Scientist: This site on TssJ, a type VI secretion lipoprotein, mixes small hydrophobic side chains with amides and positive charges along its strands and loops. How does a binder cover the greasy parts while satisfying the polar ones?

The target is: MLHRRDFLMVIGATGLISGCMSGPPKSSTVTVAAVGQAGMNLAADGGERPVTLLILRLKDVGKFNAADSFALQDPAATLGADLVGSDQITIAPGKSASKTVAFPPEATFLGLVALFREPGGRTWRRTAQIRPESTVTANVTLNRGGMALALA

The starting 76-residue minibinder is: MEELKRKLFDIFKNGNMEELLKRPKEIKEIVAEEAGISVDEVEAQAPDNFDAEKGELVFIYWTKDGQNRTVIIKLQ

This is the structural model for those sequences.
């Protein structure tokens, strides 16, 4: 999802001044950078599995906030027109993973779903507003208390 | 301690989350100090909010009793 050209050149290498924003709005770039701490996804038998983290590009968070985690495993069916796109990463205990995703301008919210084996009362869902044309890092930590998110 | 706080801010600003895996004791110590509790009481911690303009990083931490709490770490 790239802005086609216009204009500038490159002349000044950096998006500089001539950064006249005369075209249609451009996509945002969101990098989801996640770590998984040991204990984040224990089963009752003591076994532990990686967590799938869904990365959802959303127009609105109403249906997203109303859904349960099982419904959100099929985000297209659950969210319908609110869903612009979906991606995922898998994080193993004690490991990190990252993915960079383009958000078209109509996708103004990031939706994150951590698919814990036993969600319980842990935080398994978070959202954040994504402004058009922004560059955002979504720092995600998965641990025994659930998912935490710090946007940068 | 101030140098370590600056390193944490750089980690979250740049998305270098693997660096957290290298420093679990140091992060626990910062969280414990800012929360005014002993390191042994911190069972787990995670960053939950970051405001680079204010120089604030919010951590959620969990204590041995299973409760979670927050602490704000400020870079002056």
């Amino acid at each position: 999802m790239l802005h086609r050209r216009d204009f500038l050149m490159v002349i000044g290498a950096t998006g500089l001044i001539s950064g006249c924003m005369s075209g249609p709005p451009k996509s945002s770039t969101v990098t989801v950078a996640a770590v998984g701490q040991a204990g984040m996804n224990l089963a009752a038998d003591g076994g532990e599995r990686p967590v799938t983290l869904l990365i959802l590009r959303l127009k609105d968070v109403g249906k997203f906030n109303a859904a349960d985690s099982f419904a959100l495993q099929d985000p297209a069916a659950t969210l319908g027109a609110d869903l612009v796109g979906s991606d995922q990463i898998t994080i193993a205990p004690g490991k990190s993973a990252s993915k960079t995703v383009a958000f078209p301008p109509e996708a103004t919210f990031l939706g994150l779903v951590a698919l814990f084996r036993e969600p319980g009362g842990r935080t398994w869902r978070r959202t954040a507003q994504i402004r058009p044309e922004s560059t955002v890092t979504a720092n995600v930590t998965l641990n025994r208390g659930g998912m935490a998110l710090a946007l940068a | 301690m101030e140098e370590l706080k600056r390193k944490l801010f750089d980690i979250f600003k740049n998305g270098n989350m693997e660096e957290l895996l290298k420093r679990p004791k140091e992060i626990k110590e910062i969280v414990a100090e800012e929360a005014g509790i002993s390191v042994d009481e911190v069972e787990a911690q995670a960053p939950d909010n970051f405001d680079a303009e204010k120089g604030e990083l919010v951590f959620i931490y969990w204590t041995k009793d299973g409760q979670n709490r927050t602490v704000i770490i400020k870079l002056q």

Colleague: Every structure and binding verdict here comes from computation, not experiment. Each mutant is built on the incumbent, the best design so far, and compared with it.

Scientist: Binder Ala46, in the first strand, rests on target Thr141. Is Ala46 to Glu predicted to bind more strongly?

Colleague: No, far more weakly, with no reliable bound arrangement. A long, charged side chain probably cannot fit where the methyl sits.

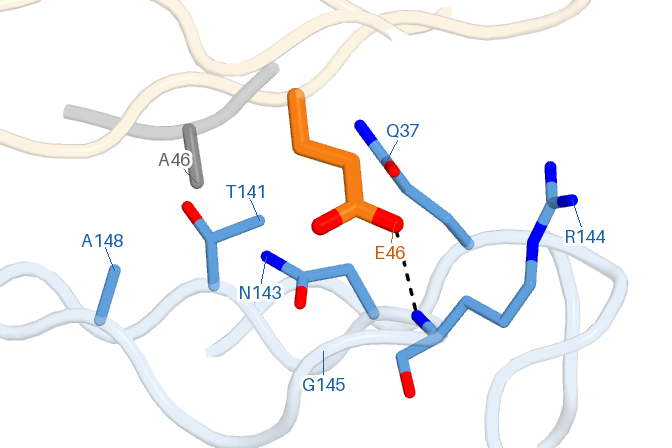
Ala46 to Glu near target Thr141, with the old side chain gray, the new one orange and target residues blue. Dashes in these pictures mark polar contacts in a single prediction; the description keeps to bonds found in a majority of the models.

Scientist: Binder Met17, in the second helix, contacts target Ala33, Val35 and Asn139. Should I expect Met17 to Ile to leave binding intact?

Colleague: Yes, about the same in the prediction, so Met stays. Ile covers those same residues, suggesting another hydrophobe can serve, although binder Phe12 loses its backbone hydrogen bond to target Asn139.

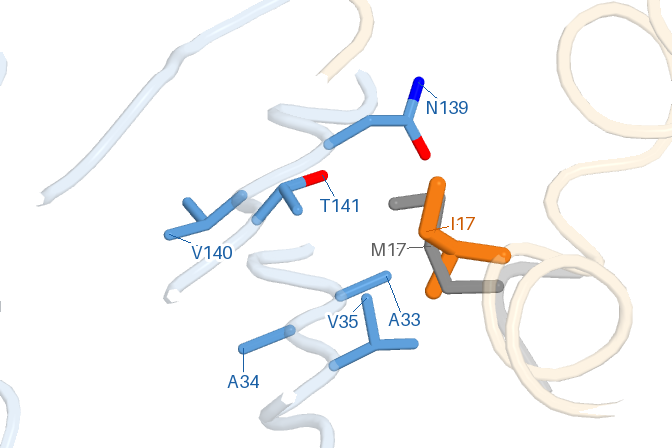
Met17 to Ile beside target Ala33, Val35 and Asn139.

Scientist: Besides making that bond, binder Phe12 in the first helix leans against target Asn139. Does Phe12 to Trp outperform the incumbent?

Colleague: No, it is predicted to underperform, and its placement becomes uncertain. The larger indole may not seat as the phenyl ring does.

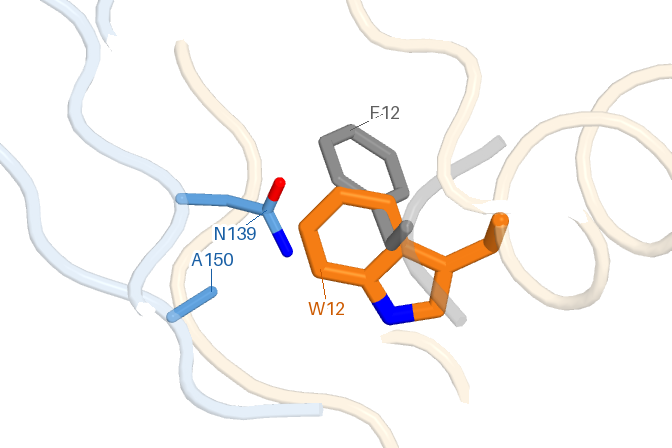
Phe12 to Trp near target Asn139 and Ala150.

Scientist: Binder Thr63, in the second strand, has no consistent target contact. Is Thr63 to Trp a stronger binder?

Colleague: No, far weaker as modelled, without a convincing complex. Contacts don't explain this; perhaps replacing a strand-friendly threonine with such bulk disturbs the binder's sheet.

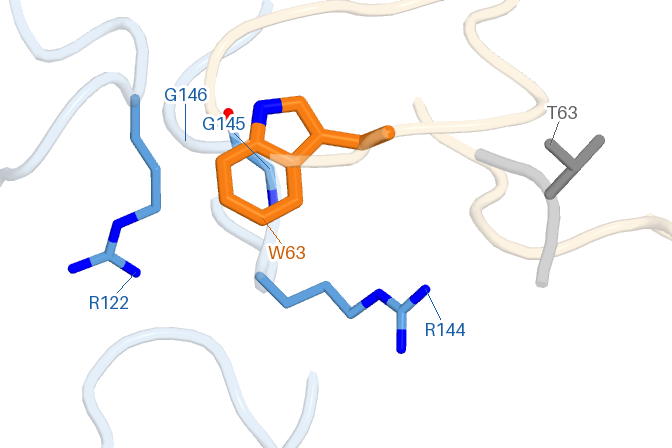
Thr63 to Trp, overlaid on the earlier pose, near target Arg144 and Gly145.

Scientist: Binder Leu21, in the second helix, lies against target Gly94 and Lys95. Should Leu21 to Phe change binding?

Colleague: Yes, the prediction is much worse, and no dependable docking emerges. A rigid ring may fit poorly so close to the target's backbone.

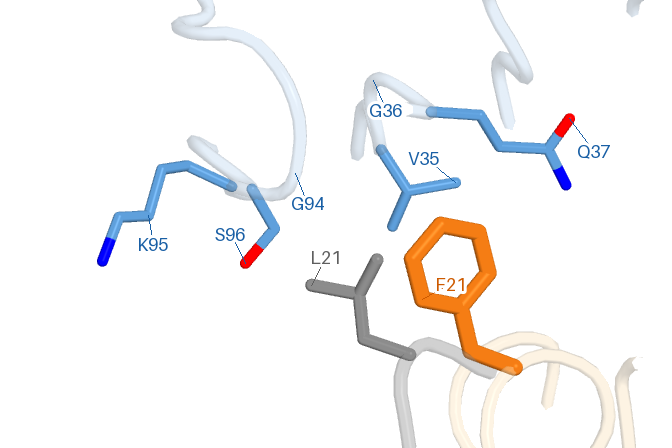
Leu21 to Phe beside target Val35, Gly94 and Lys95.

Scientist: At that same contact, does Leu21 to Asn outperform the incumbent?

Colleague: No, it is predicted to underperform badly, with no settled position. Asn is roughly leucine's size but polar, so hydrophobic character probably matters too.

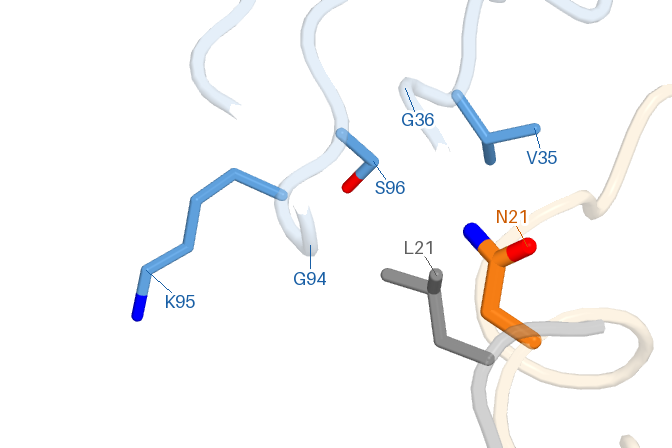
Leu21 to Asn, overlaid on the earlier pose, beside target Gly94 and Lys95.

Scientist: Back at the binder's contact with target Thr141, is Ala46 to Val stronger?

Colleague: No, computed binding is far weaker and the docking unreliable. Even a modest, uncharged enlargement fails, which suggests space is the constraint.

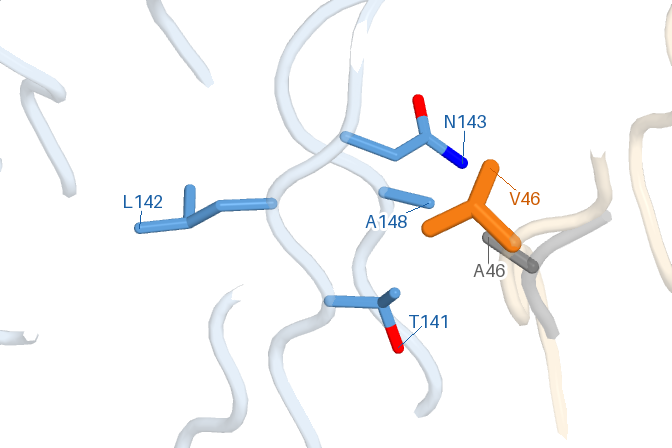
Ala46 to Val, overlaid on the earlier pose, near target Thr141 and Ala148.

Scientist: Would Leu21 to Ser, facing target Gly94 and Lys95, leave binding intact?

Colleague: It changes predicted binding for the worse, though less severely than Phe or Asn. Its placement is again unclear; serine probably offers too little nonpolar surface to replace leucine.

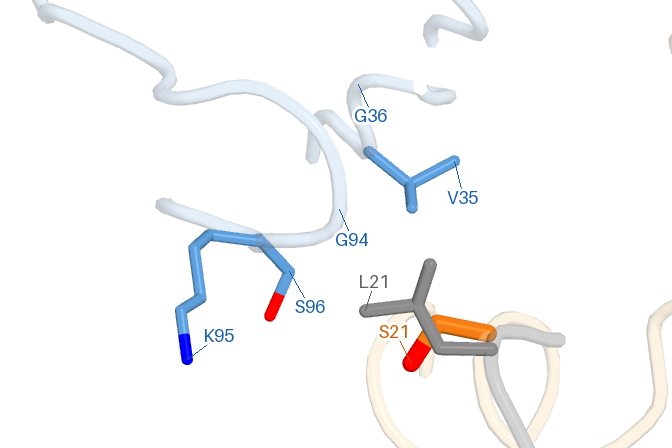
Leu21 to Ser beside target Gly94, Lys95 and Ser96.

Scientist: Binder Asn49, in the first strand, only grazes target Leu149 and Ala150. Does Asn49 to Tyr outperform the incumbent?

Colleague: No, it falls far behind in the prediction and yields no trustworthy complex. Such faint original contacts don't explain the loss.

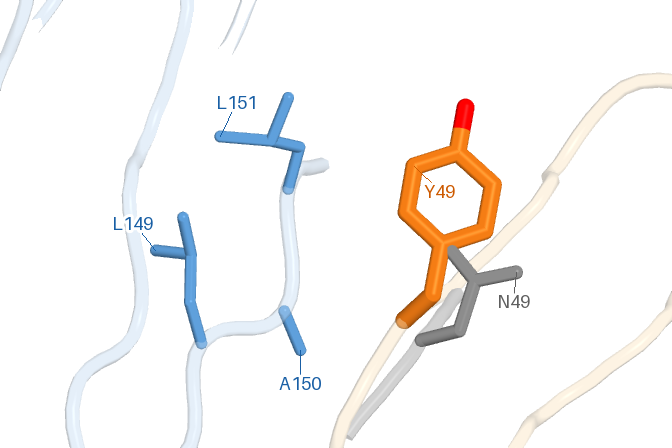
Asn49 to Tyr near target Leu149, Ala150 and Leu151.

Scientist: Binder Trp62, in the second strand, covers target Asn143 and Gly145. Is Trp62 to Ser stronger?

Colleague: No, it is predicted to be far weaker, with no clear binding mode. Glycine leaves the target loop's backbone accessible to a flat ring, and serine probably cannot replace that cover.

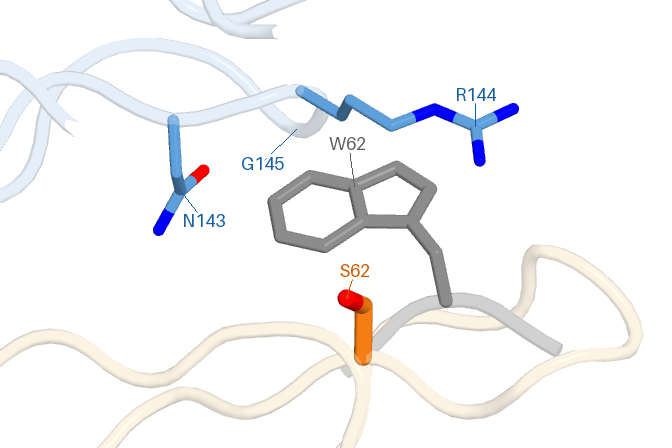
Trp62 to Ser beside target Asn143, Arg144 and Gly145.

Scientist: Should I expect Met17 to Glu, over target Ala33, Val35 and Asn139, to change binding?

Colleague: Yes, expect it to be much worse. The binder finds no definite seat. Met and Ile both suit this largely nonpolar patch, whereas burying a carboxylate likely costs too much.

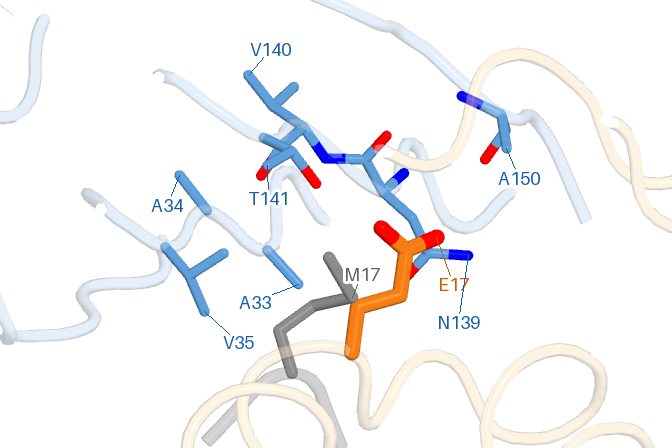
Met17 to Glu, overlaid on the earlier pose, near target Ala33, Val35 and Asn139.

Scientist: Where the binder brushes target Leu149 and Ala150, does Asn49 to Trp outperform the incumbent?

Colleague: No, they perform alike as modelled, so Asn stays. Trp merely skims target Ala150. Bulk alone therefore cannot explain the tyrosine result.

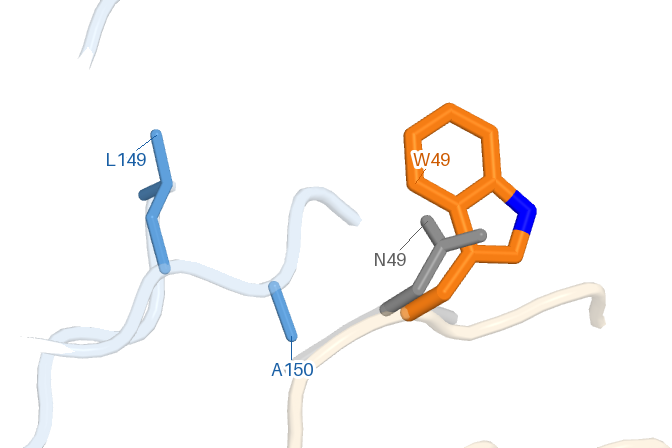
Asn49 to Trp near target Leu149 and Ala150.

Scientist: Binder Pro47, in the first strand, has only glancing contact with target Thr141, Ala148, Leu149 and Ala150. Is Pro47 to Leu stronger?

Colleague: Yes, predicted stronger, and it becomes the incumbent. Leu settles against target Ala150, while binder Met17 gains target Ala34. Leucine probably fills spare room, and restoring a backbone NH may regularize the strand.

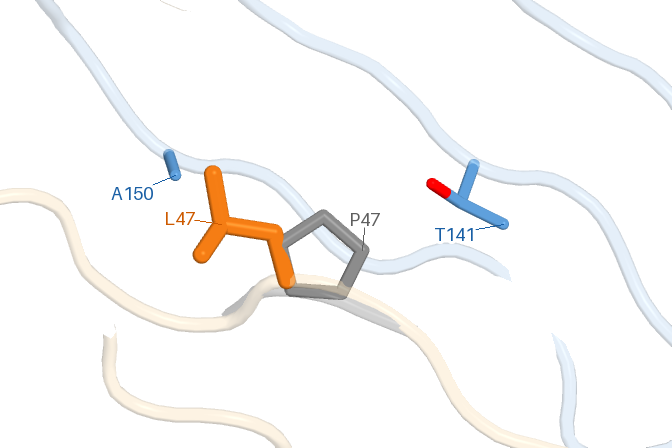
Pro47 to Leu beside target Thr141 and Ala150.

Scientist: Binder Gln45, in a loop, now makes backbone hydrogen bonds to target Gln37 and Asn143. Should Gln45 to Pro leave binding intact?

Colleague: It changes predicted binding for the better and is carried forward. Pro keeps the bond to target Gln37, binder Ala44 takes over bonding to target Asn143, and binder Trp62 gains target Arg144. Proline may stiffen the loop in a useful shape.

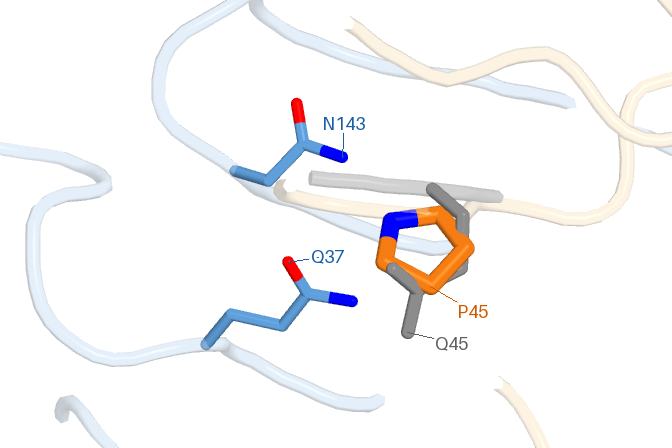
Gln45 to Pro near target Gln37 and Asn143.

Scientist: Binder Asp48, in the first strand, forms a salt bridge with target Arg126. Does Asp48 to Gly outperform the incumbent?

Colleague: No, it is predicted to underperform severely, with its docking unresolved. Glycine removes the charge partner and may loosen the strand; either could be responsible.

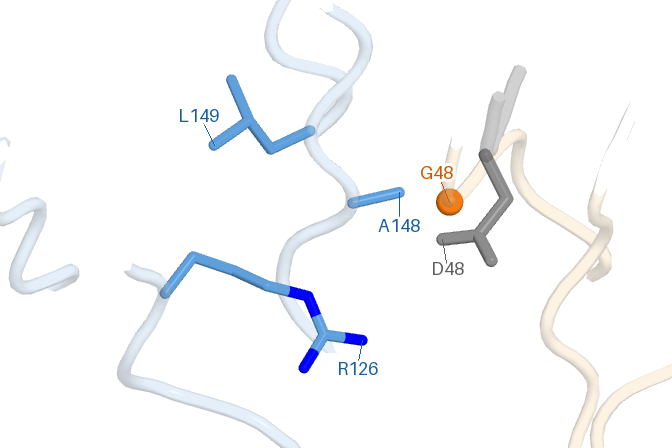
Asp48 to Gly near target Arg126.

Scientist: Binder Ala44, in the loop, both touches and hydrogen-bonds to target Asn143. Is Ala44 to Leu stronger?

Colleague: No, weaker as computed. Leu keeps both interactions and reaches target Arg144, but binder Trp62 loses its contact with that arginine. The swap may displace a more valuable interaction.

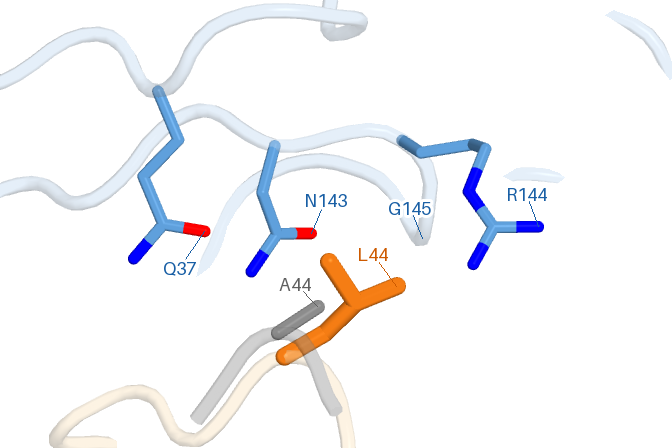
Ala44 to Leu beside target Asn143 and Arg144.

Scientist: Would Phe12 to Glu, at the binder's contact with target Asn139, leave binding intact?

Colleague: No, expected binding is far worse, and no credible arrangement remains. A carboxylate is probably a poor substitute for a ring lying against that amide.

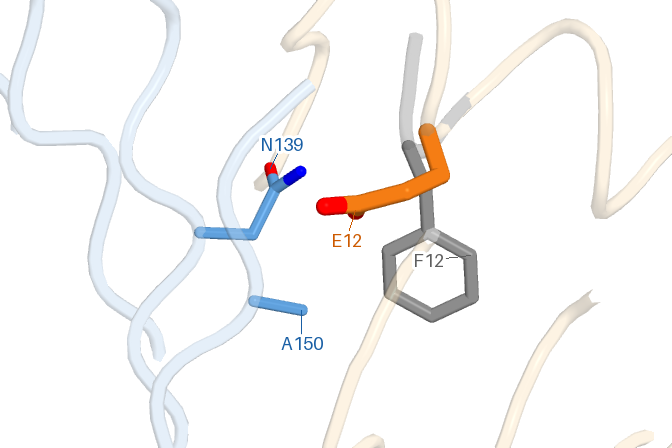
Phe12 to Glu, overlaid on the earlier pose, near target Asn139 and Ala150.

Scientist: Binder Leu4, in the first helix, makes no lasting target contact. Does Leu4 to Lys outperform the incumbent?

Colleague: Yes, it is predicted to, and it is kept. Lys makes no steady contact either, but binder Lys13 gains a backbone hydrogen bond to target Thr137. Binder Met17 trades target Asn139 for Ser96, and binder Leu47 picks up that asparagine. The effect looks indirect, perhaps a shift in helix packing.

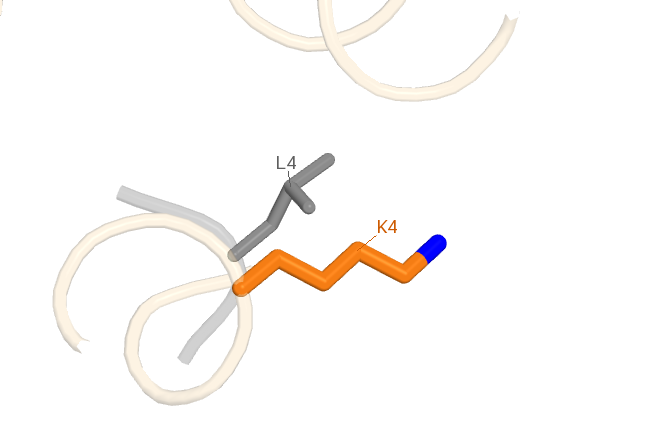
Leu4 to Lys, with no target residue close enough to draw.

Scientist: Is Phe12 to Met, replacing the ring against target Asn139, stronger?

Colleague: No, far weaker in the prediction, with no well-defined complex. With Trp and Glu also losing, this position seems to need phenylalanine's size and shape, beyond simple hydrophobicity.

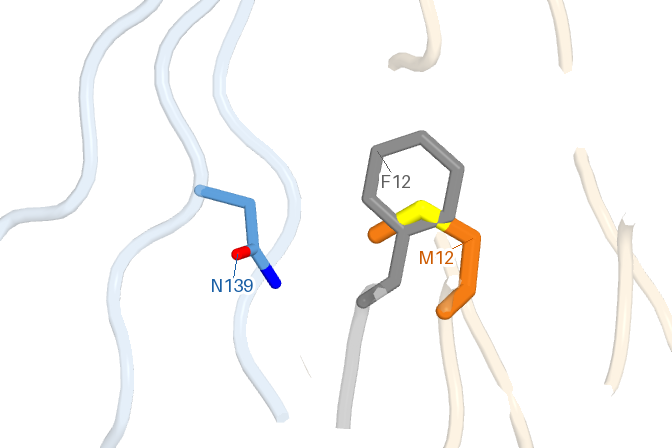
Phe12 to Met beside target Asn139.

Scientist: Which design comes out best?

Colleague: The one carrying Pro47 to Leu, Gln45 to Pro and Leu4 to Lys. Its predicted binding is far better than the start's, and its interface is modelled with confidence.

Its sequence is: MEEKKRKLFDIFKNGNMEELLKRPKEIKEIVAEEAGISVDEVEAPALDNFDAEKGELVFIYWTKDGQNRTVIIKLQ

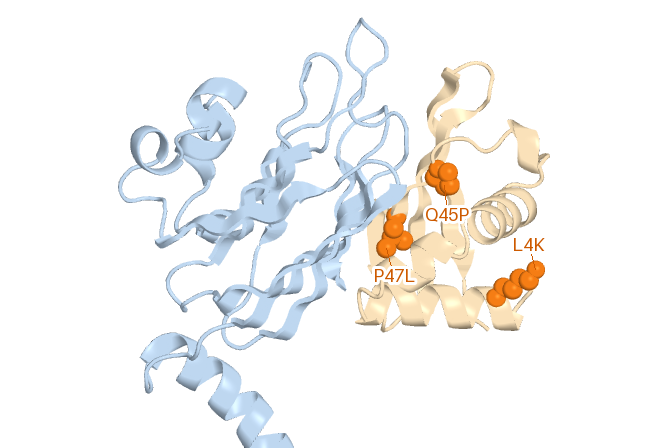
The final complex, target pale blue and binder pale orange, with side chains changed from the start as orange spheres.

Scientist: What does this target want from a binder?

Colleague: The predictions favor closely fitted hydrophobes. On the binder's helices, that means Phe12 against target Asn139, Met or Ile at 17 over target Ala33 and Val35, and Leu21 against target Val35, Lys95 and Ser96. On its strands, they favor tiny Ala46 against target Thr141, Leu47 against target Asn139 and Ala150, and broad Trp62 over target Arg144 and Gly145.

Among polar contacts, they favor binder Asp48 paired with target Arg126, and backbone hydrogen bonds from binder Ala44 and Pro45 to target Asn143 and Gln37, respectively. Binder Glu43 also pairs with target Arg144, and binder Phe50 touches target Ala152, though no swap tests either. Away from the interface, Lys is preferred to Leu at binder position 4.

On the binder, the predictions argue against enlarging Ala44 or Ala46, putting a carboxylate at 17, replacing Phe12 or Leu21, or stripping down Asp48 or Trp62. They also disfavor Tyr at 49 and Trp at 63, so a position with little target contact is not automatically free to change.